# A nanobody against a Chloroflexota cysteine methyltransferase

The surface that this nanobody covered on its target, a cysteine methyltransferase from Chloroflexota (possibly one domain of the protein), was largely helical, with a proline-containing loop alongside. Nothing here was made or assayed, and all structures and effects on binding are predictions.

Target sequence: MNEQAASPELPLYERIYALVCQIPPGRVATYGQIANIVGGCSARLVGYAMAALRNMERPEVPWQRVINRSGKISIHDPIGKYHQRELLEQEGVYFDRNDQIDFKEFGWLGPP

Starting nanobody: QVQLAESGGGLVQAGGSLRLSCAASGRTFSLAVMGWFRQAPGKERDFVAGISARSGRRYYADSVKGRFTITRDNYKNTLYLQMDSLKPEDTAVYYCKGVAVYPNSYVYTDVWGQGTLVTVSS

Predicted structure:
């Protein structure tokens, strides 16, 4: 069971969001990493939870810090992809010439 | 709310040029990324070009590189697509898209224009 990512009374999406809020600026996590820590959900469900933030009043959730296991942005829509990239670059995250983020440099180690 | 309105479409002969405009009303300086998509009859909507507001980075689909140029006029709150060396394969409805963000919030919304038809005759 994840330590304190969220109270067990919270809906699954709220537990995902609570954990994502712990990712520091300039660090990234994978969908799978989030799913494993929260428990009881898949990386794909984490992806749906991030997508559901569009048009939600959850300005505090740093959805941009969640990427796929290849170190790339998963959003298929190019405009959405470039938006996430701009947010991450604003936090000091670097994309190499293959549009990949180096997890050794920028990977989140998980909650303390 | 932010609204996007395209103009500049029409009929043009192959090899010709057109310039599309996308006027943003509302908080246009808060559009983080803007771009153009196109949809030919019976096909999916395809990315054409994009521009990021903060970095100024421009992106192009391989099929239009060297022929199309995306620019943004922040003073007029208008996105442009200059289309040169047009081919019949460029015939489509062209749509403007943006990511609208609001000051002091991470809330954002995808915004689409209504589209403008470009027809390139042989």
């Amino acid at each position: 069971m994840n330590e304190q990512a969220a109270s067990p009374e919270l809906p699954l999406y709220e537990r995902i969001y609570a954990l994502v809020c712990q990712i520091p600026p300039g660090r990234v996590a994978t969908y799978g990493q989030i799913a494993n820590i929260v428990g009881g959900c898949s990386a794909r469900l984490v992806g749906y939870a991030m997508a559901a933030l569009r048009n939600m009043e959850r300005p505090e959730v740093p959805w941009q810090r969640v990427i796929n296991r290849s170190g790339k942005i998963s959003i298929h829509d190019p405009i959405g992809k470039y938006h996430q990239r701009e947010l991450l670059e604003q936090e000091g995250v670097y994309f190499d010439r293959n549009d990949q983020i180096d997890f050794k440099e920028f990977g989140w180690l998980g909650p303390p | 709310q932010v609204q996007l309105a395209e103009s500049g479409g029409g009929l043009v002969q192959a090899g010709g040029s057109l310039r599309l405009s996308c006027a943003a009303s509302g908080r246009t300086f808060s559009l983080a990324v803007m771009g153009w998509f196109r949809q030919a009859p019976g096909k999916e909507r395809d990315f054409v070009a994009g521009i990021s507001a903060r970095s100024g980075r421009r992106y192009y689909a391989d099929s239009v590189k060297g022929r199309f140029t995306i620019t943004r006029d922040n003073y007029k709150n208008t996105l442009y697509l200059q289309m040169d060396s047009l081919k019949p394969e460029d015939t489509a409805v062209y749509y403007c898209k943006g990511v609208a963000v609001y000051p002091n919030s991470y809330v954002y919304t995808d915004v689409w224009g209504q589209g403008t038809l470009v027809t390139v005759s042989s």

Residues are numbered sequentially along each chain, not by an antibody scheme.

On the target, P78, I79, Y82 and H83 offered nonpolar and aromatic surface, covered by the binder's V33, F37, F47, Y59 and V99. The target's acidic E86 and E89 faced CDR2, while its D77, R54, P59 and W63 met CDR3. Each round made one change to the working design, the best so far, and was judged against it.

## Round 1: V99->I

The modelled interface improved. Valine at this CDR3 position had rested against the target's H83, and isoleucine reached I79 as well. Its extra carbon probably filled space beside that hydrophobic side chain. The binder's Y106 also shifted its packing from the target's P59 to V61. I99 was carried forward.

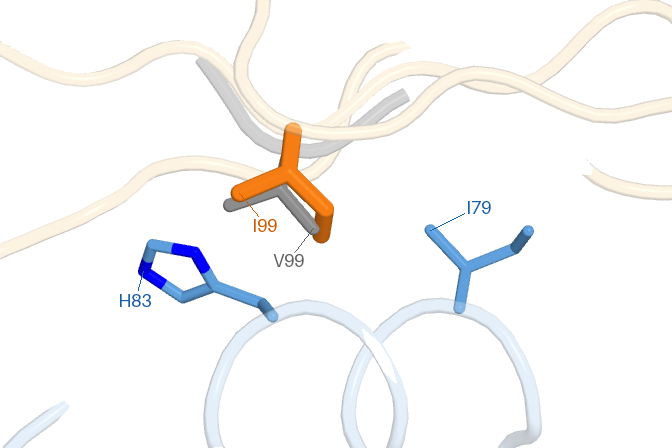
V99->I beside the target's I79 and H83, with the old side chain gray, the new one orange and target residues blue. These views use one predicted model apiece and draw its polar contacts as dashes; only those that persist from model to model count as bonds in the text.

## Round 2: Y59->D

Computed binding fell sharply. The CDR2 tyrosine had lain against the target's Y82. Aspartate kept that contact and added a hydrogen bond, but the binder's F47 lost Y82, and its S55 lost a backbone hydrogen bond to the target's E86. A small, charged group was probably a poor substitute for a broad ring in this aromatic cluster.

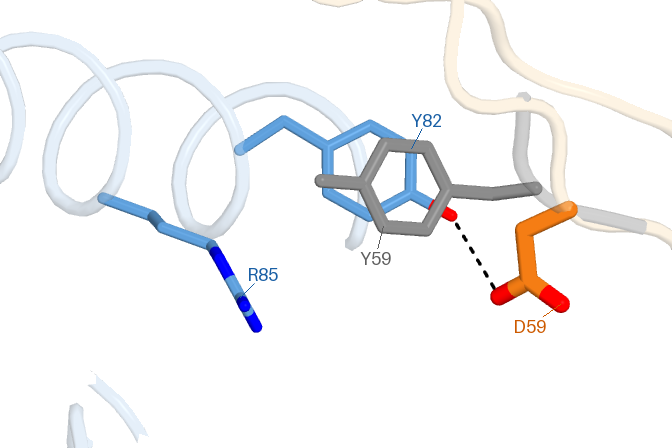
Y59->D with the target's Y82 and R85.

## Round 3: S52->V

The design ranked about the same. Valine in CDR2 sat against the target's E86, as serine had, although the backbone hydrogen bond between the binder's S55 and E86 disappeared. With no advantage to the change, the working design kept serine.

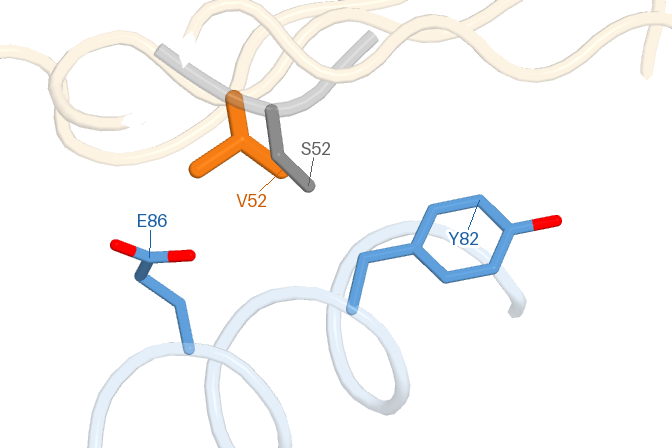
S52->V next to the target's Y82 and E86.

## Round 4: S105->L

This change was predicted to weaken binding. Serine in CDR3 had nestled against the target's P59, whereas leucine only grazed E57. Next door, the binder's Y106 lost its backbone hydrogen bond with P59 and its packing against the target's E60 and V61. The bulkier residue seems to have disturbed the fit between the two loops.

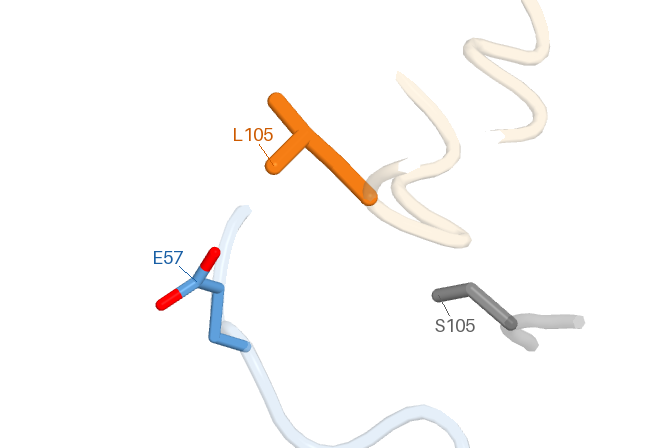
S105->L near the target's E57, with the old binder superimposed on the new pose.

## Round 5: R57->K

By the model, the lysine variant was less likely to bind. Arginine in CDR2 had formed a salt bridge with the target's E89 while lying near the positively charged R85. Lysine lost the bridge but stayed close to R85. Charge alone was apparently insufficient: arginine's longer reach and broad guanidinium group may have been needed to engage the glutamate.

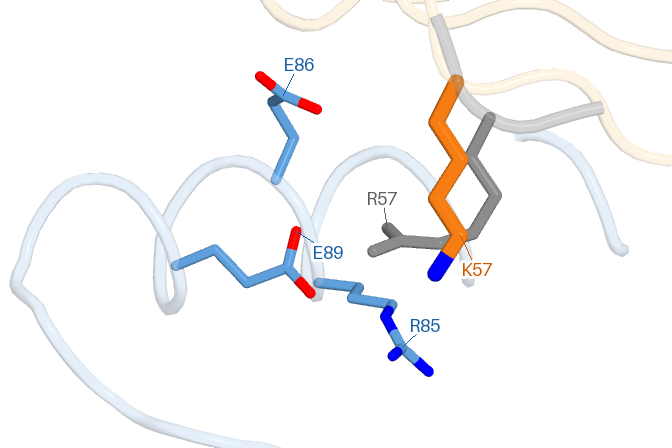
R57->K among the target's R85, E86 and E89.

## Round 6: I99->N

The modelled interface deteriorated. Asparagine kept isoleucine's contacts with the target's I79 and H83 and added hydrogen bonds to the I79 backbone and to H83, while the binder's A32 moved against H83. A polar group must give up water to enter an interface, and the new bonds probably did not repay that cost at a site suited to a hydrocarbon side chain.

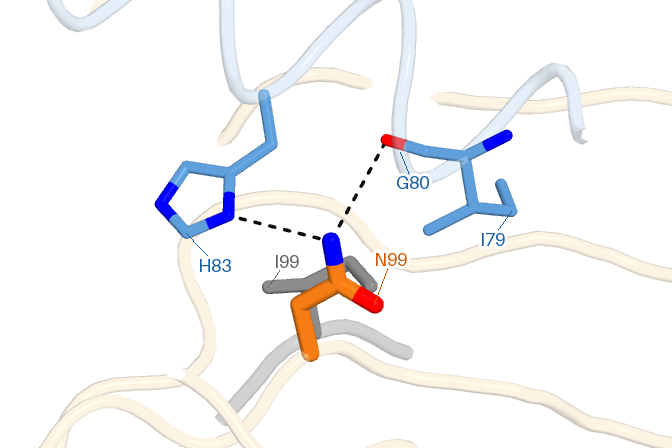
I99->N with the target's I79, G80 and H83.

## Round 7: R57->Q

The glutamine variant ranked far lower. It could not be placed reliably on the target, so its contacts could not be interpreted. A neutral amide cannot replace arginine's salt bridge to the target's E89. Together with the lysine result, this suggested that both the charge and the shape of arginine mattered.

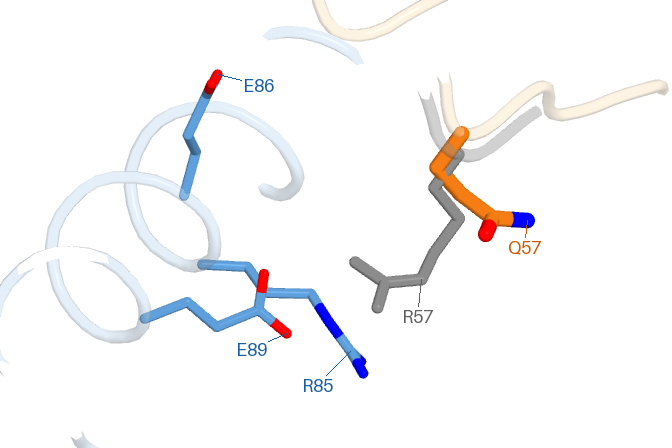
R57->Q alongside the target's R85, E86 and E89.

## Round 8: T109->I

Computed binding went up. Neither threonine nor isoleucine at this CDR3 position touched the target consistently, so the contacts did not explain the gain. An effect on the loop's own conformation was possible, since its neighbors Y108 and D110 both engaged the target's R54. I109 joined I99 in the working design.

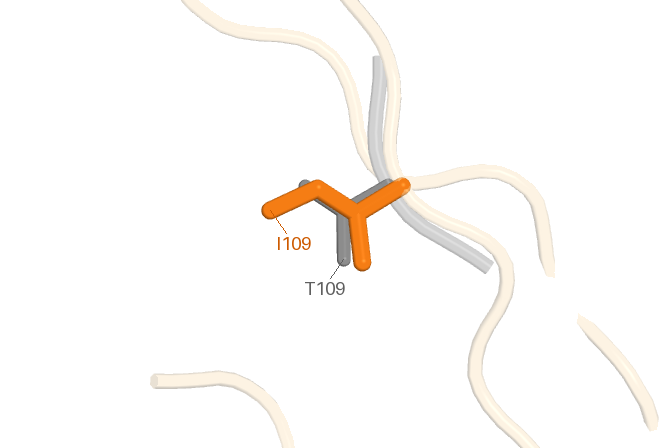
T109->I, with no target residue near enough to be drawn.

## Round 9: V101->L

The model made this design much less likely to bind. Valine in CDR3 had brushed the target's H83, and leucine made no lasting contact, while the binder's Y106 gained packing against the target's P59. Such small differences hardly accounted for the drop. Valine, which branches closer to the backbone, may have supported the loop's shape better.

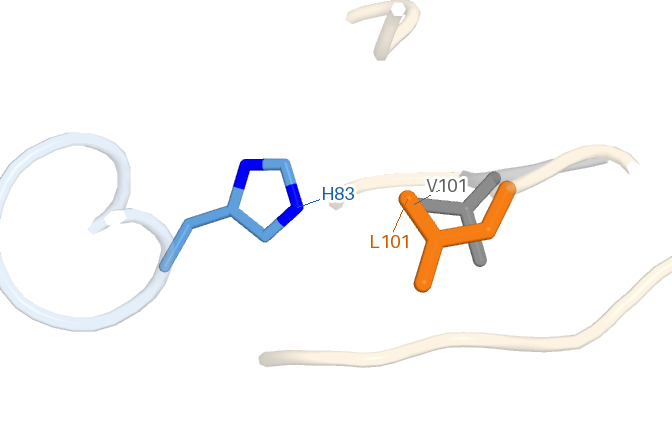
V101->L near the target's H83.

## Round 10: S52->V

In the working design that now carried I109, this change ranked lower. Valine again lay against the target's E86, but the binder's S55 lost both its backbone and side-chain hydrogen bonds to that glutamate. The binder's V101 gained contact with the target's H83. A branched, nonpolar neighbor may have made the polar network around E86 harder to maintain.

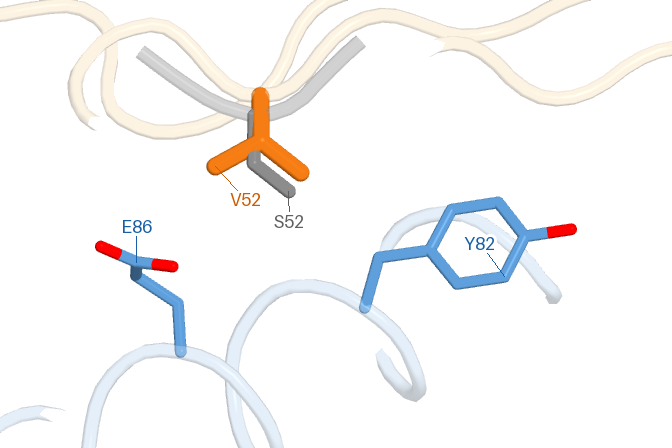
S52->V shown with the target's Y82 and E86.

## Round 11: R58->T

Predicted binding dropped steeply. Neither residue at this CDR2 position had a persistent target contact, and the only difference at the interface was that the binder's Y106 settled against the target's P59. The contacts left the loss unexplained, though position 58 did lie between two binder residues that touched the target, R57 and Y59.

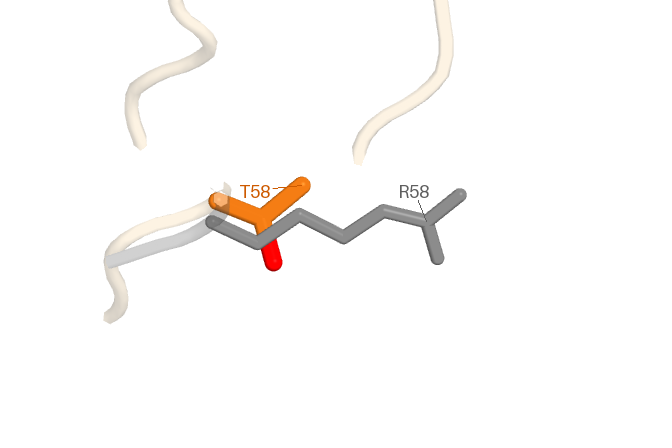
R58->T, with no target residue within drawing range.

## Round 12: Y106->F

Phenylalanine was predicted to weaken binding. The CDR3 tyrosine had lain along the target's E60, V61, P62 and Q64, with backbone hydrogen bonds to P59 and W63 and a further hydrogen bond to R65. Phenylalanine preserved the packing and backbone bonds and also leaned on P59, but lost the bond to R65. That pointed to the tyrosine hydroxyl as a useful part of the interface.

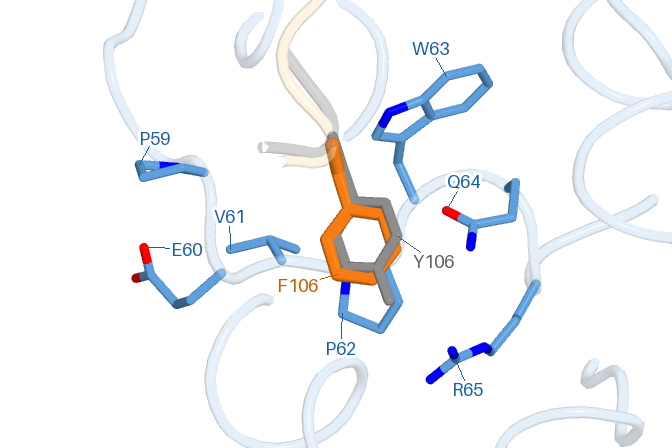
Y106->F along the target's P59 through R65.

## Round 13: S52->M

The modelled interface deteriorated badly. Methionine retained serine's contact with the target's E86 and extended to Y82, which the binder's V33 no longer touched. Farther away, the binder's Y106 lost its backbone bond to the target's P59 and its contact with E60, resting against P59 instead. The long side chain probably crowded the site and shifted the binder, a larger disruption than valine had caused.

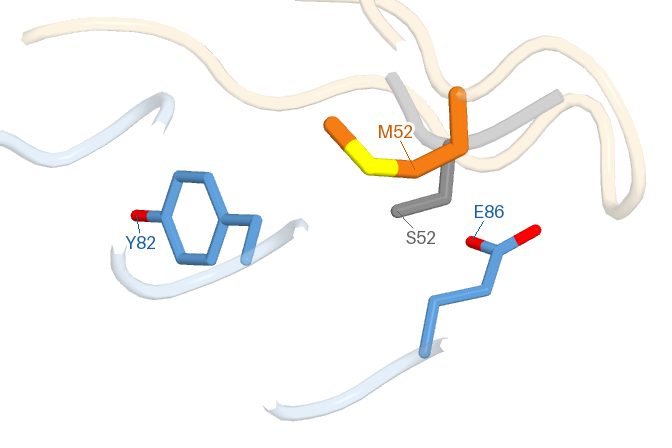
S52->M beside the target's Y82 and E86.

## Round 14: A32->E

This design ranked much lower. Alanine in CDR1 had only skimmed the target's H83, and glutamate pressed against it. The binder's Y106 and V107 also gained contacts with the target's P59 and E57, respectively. Glutamate gained no salt bridge or hydrogen bond, so the likely cost was a large, uncompensated charge on the same helix face as the target's acidic E86.

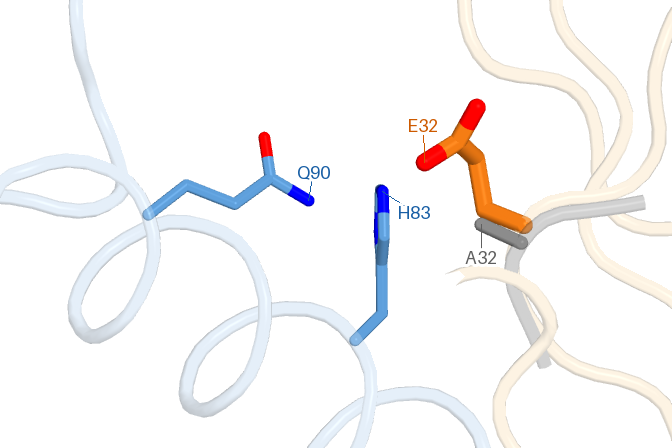
A32->E with the target's H83 and Q90.

## Round 15: A32->S

Serine was predicted to strengthen binding. Where alanine had made only glancing contact with the target's H83, serine both sat against it and formed a hydrogen bond. A small, neutral hydroxyl seemed to supply a partner for the histidine without glutamate's bulk or charge. S32 entered the working design alongside I99 and I109.

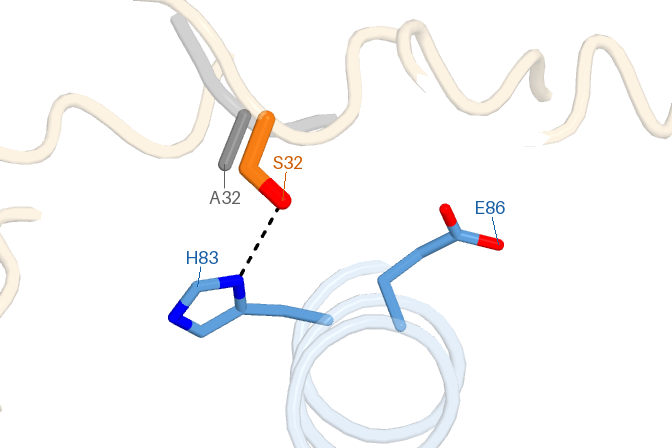
A32->S with the target's H83 and E86.

## Round 16: P103->L

Computed binding went down. Neither proline nor leucine at this CDR3 position held a contact with the target. Elsewhere, the binder's R57 lost a salt bridge to the target's E86, and its Y106 gained contact with P59. Proline restricts the backbone, so its removal may have loosened the loop, although the contacts did not establish this.

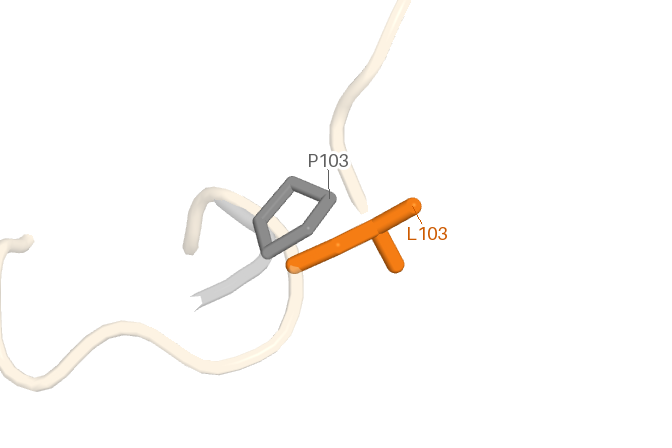
P103->L, with no target residue close enough to show.

## Round 17: L31->V

Predicted binding was essentially unchanged. Both side chains at this CDR1 position stayed clear of regular target contact, and the binder's R57 gained some packing against the target's R85. The position appeared to tolerate a smaller hydrophobic residue, but the working design kept leucine.

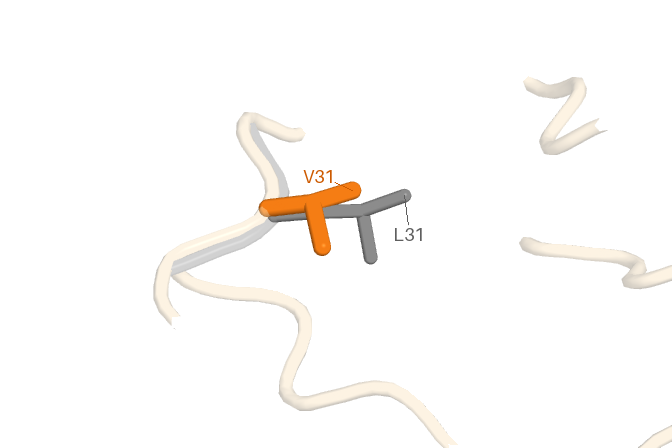
L31->V, with no target residue near enough to appear.

## Round 18: S52->V

With S32 now in place, the valine variant ranked about level with the working design. Valine kept serine's contact with the target's E86, while the binder's S55 lost its hydrogen bonds to E86 and its R57 lost the salt bridge to it. The contacts did not explain why these losses cost so little. Across the backgrounds tried, valine was neutral or harmful, so serine stayed.

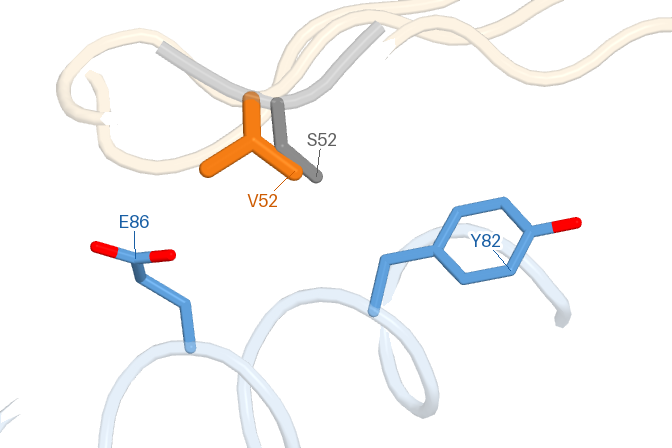
S52->V near the target's Y82 and E86.

## Round 19: Y106->G

Glycine left the design less likely to bind, by the model. Tyrosine's packing and hydrogen bonds along the target's P59 to R65 gave way to a faint touch on P59, and the binder's V107 lost P59 too. Removing the ring and freeing the backbone probably cost CDR3 its hold on this stretch.

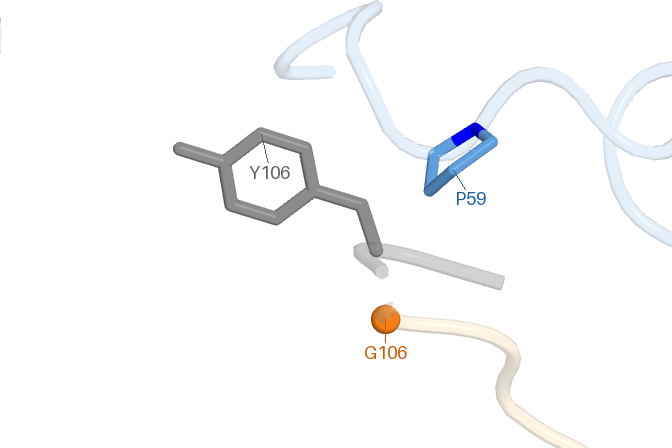
Y106->G near the target's P59, with the old binder overlaid on the new pose.

## The final design

The best design came from round 15 and carried A32->S + V99->I + T109->I. It ranked far above the starting nanobody, and its interface was predicted with confidence.

Final nanobody: QVQLAESGGGLVQAGGSLRLSCAASGRTFSLSVMGWFRQAPGKERDFVAGISARSGRRYYADSVKGRFTITRDNYKNTLYLQMDSLKPEDTAVYYCKGIAVYPNSYVYIDVWGQGTLVTVSS

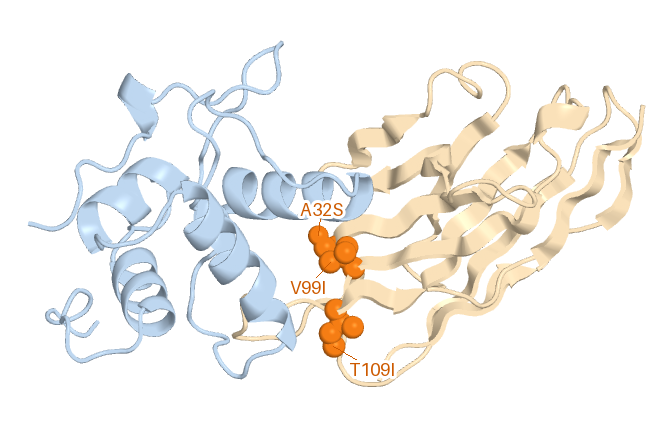
The final complex, with the target pale blue, the binder pale orange and the side chains that differ from the start as orange spheres.

## What this target wants from a binder

The predictions favored hydrophobic and aromatic cover over the target's P78, I79, Y82 and H83. On the binder, that meant isoleucine at 99 and tyrosine at 59, supported by the untested V33, F37 and F47, with a small hydrogen-bonding serine at 32 beside H83.

Opposite the target's E86 and E89, the model preferred arginine at binder position 57 and a small serine at 52, with S55 hydrogen-bonding to E86. Along the target's P59 to R65, it favored tyrosine at binder position 106, hydroxyl included, next to a compact S105. The binder's K97 paired with the target's D77, and its Y108 and D110 with the target's R54, though none of these was varied.

The predictions argued against acidic residues at binder positions 32 and 59, a polar amide at 99, and bulk at 52 or 105, even where these brought new contacts. They also favored I109 and the retention of R58, V101 and P103, so a position with little or no target contact should not be assumed free to change.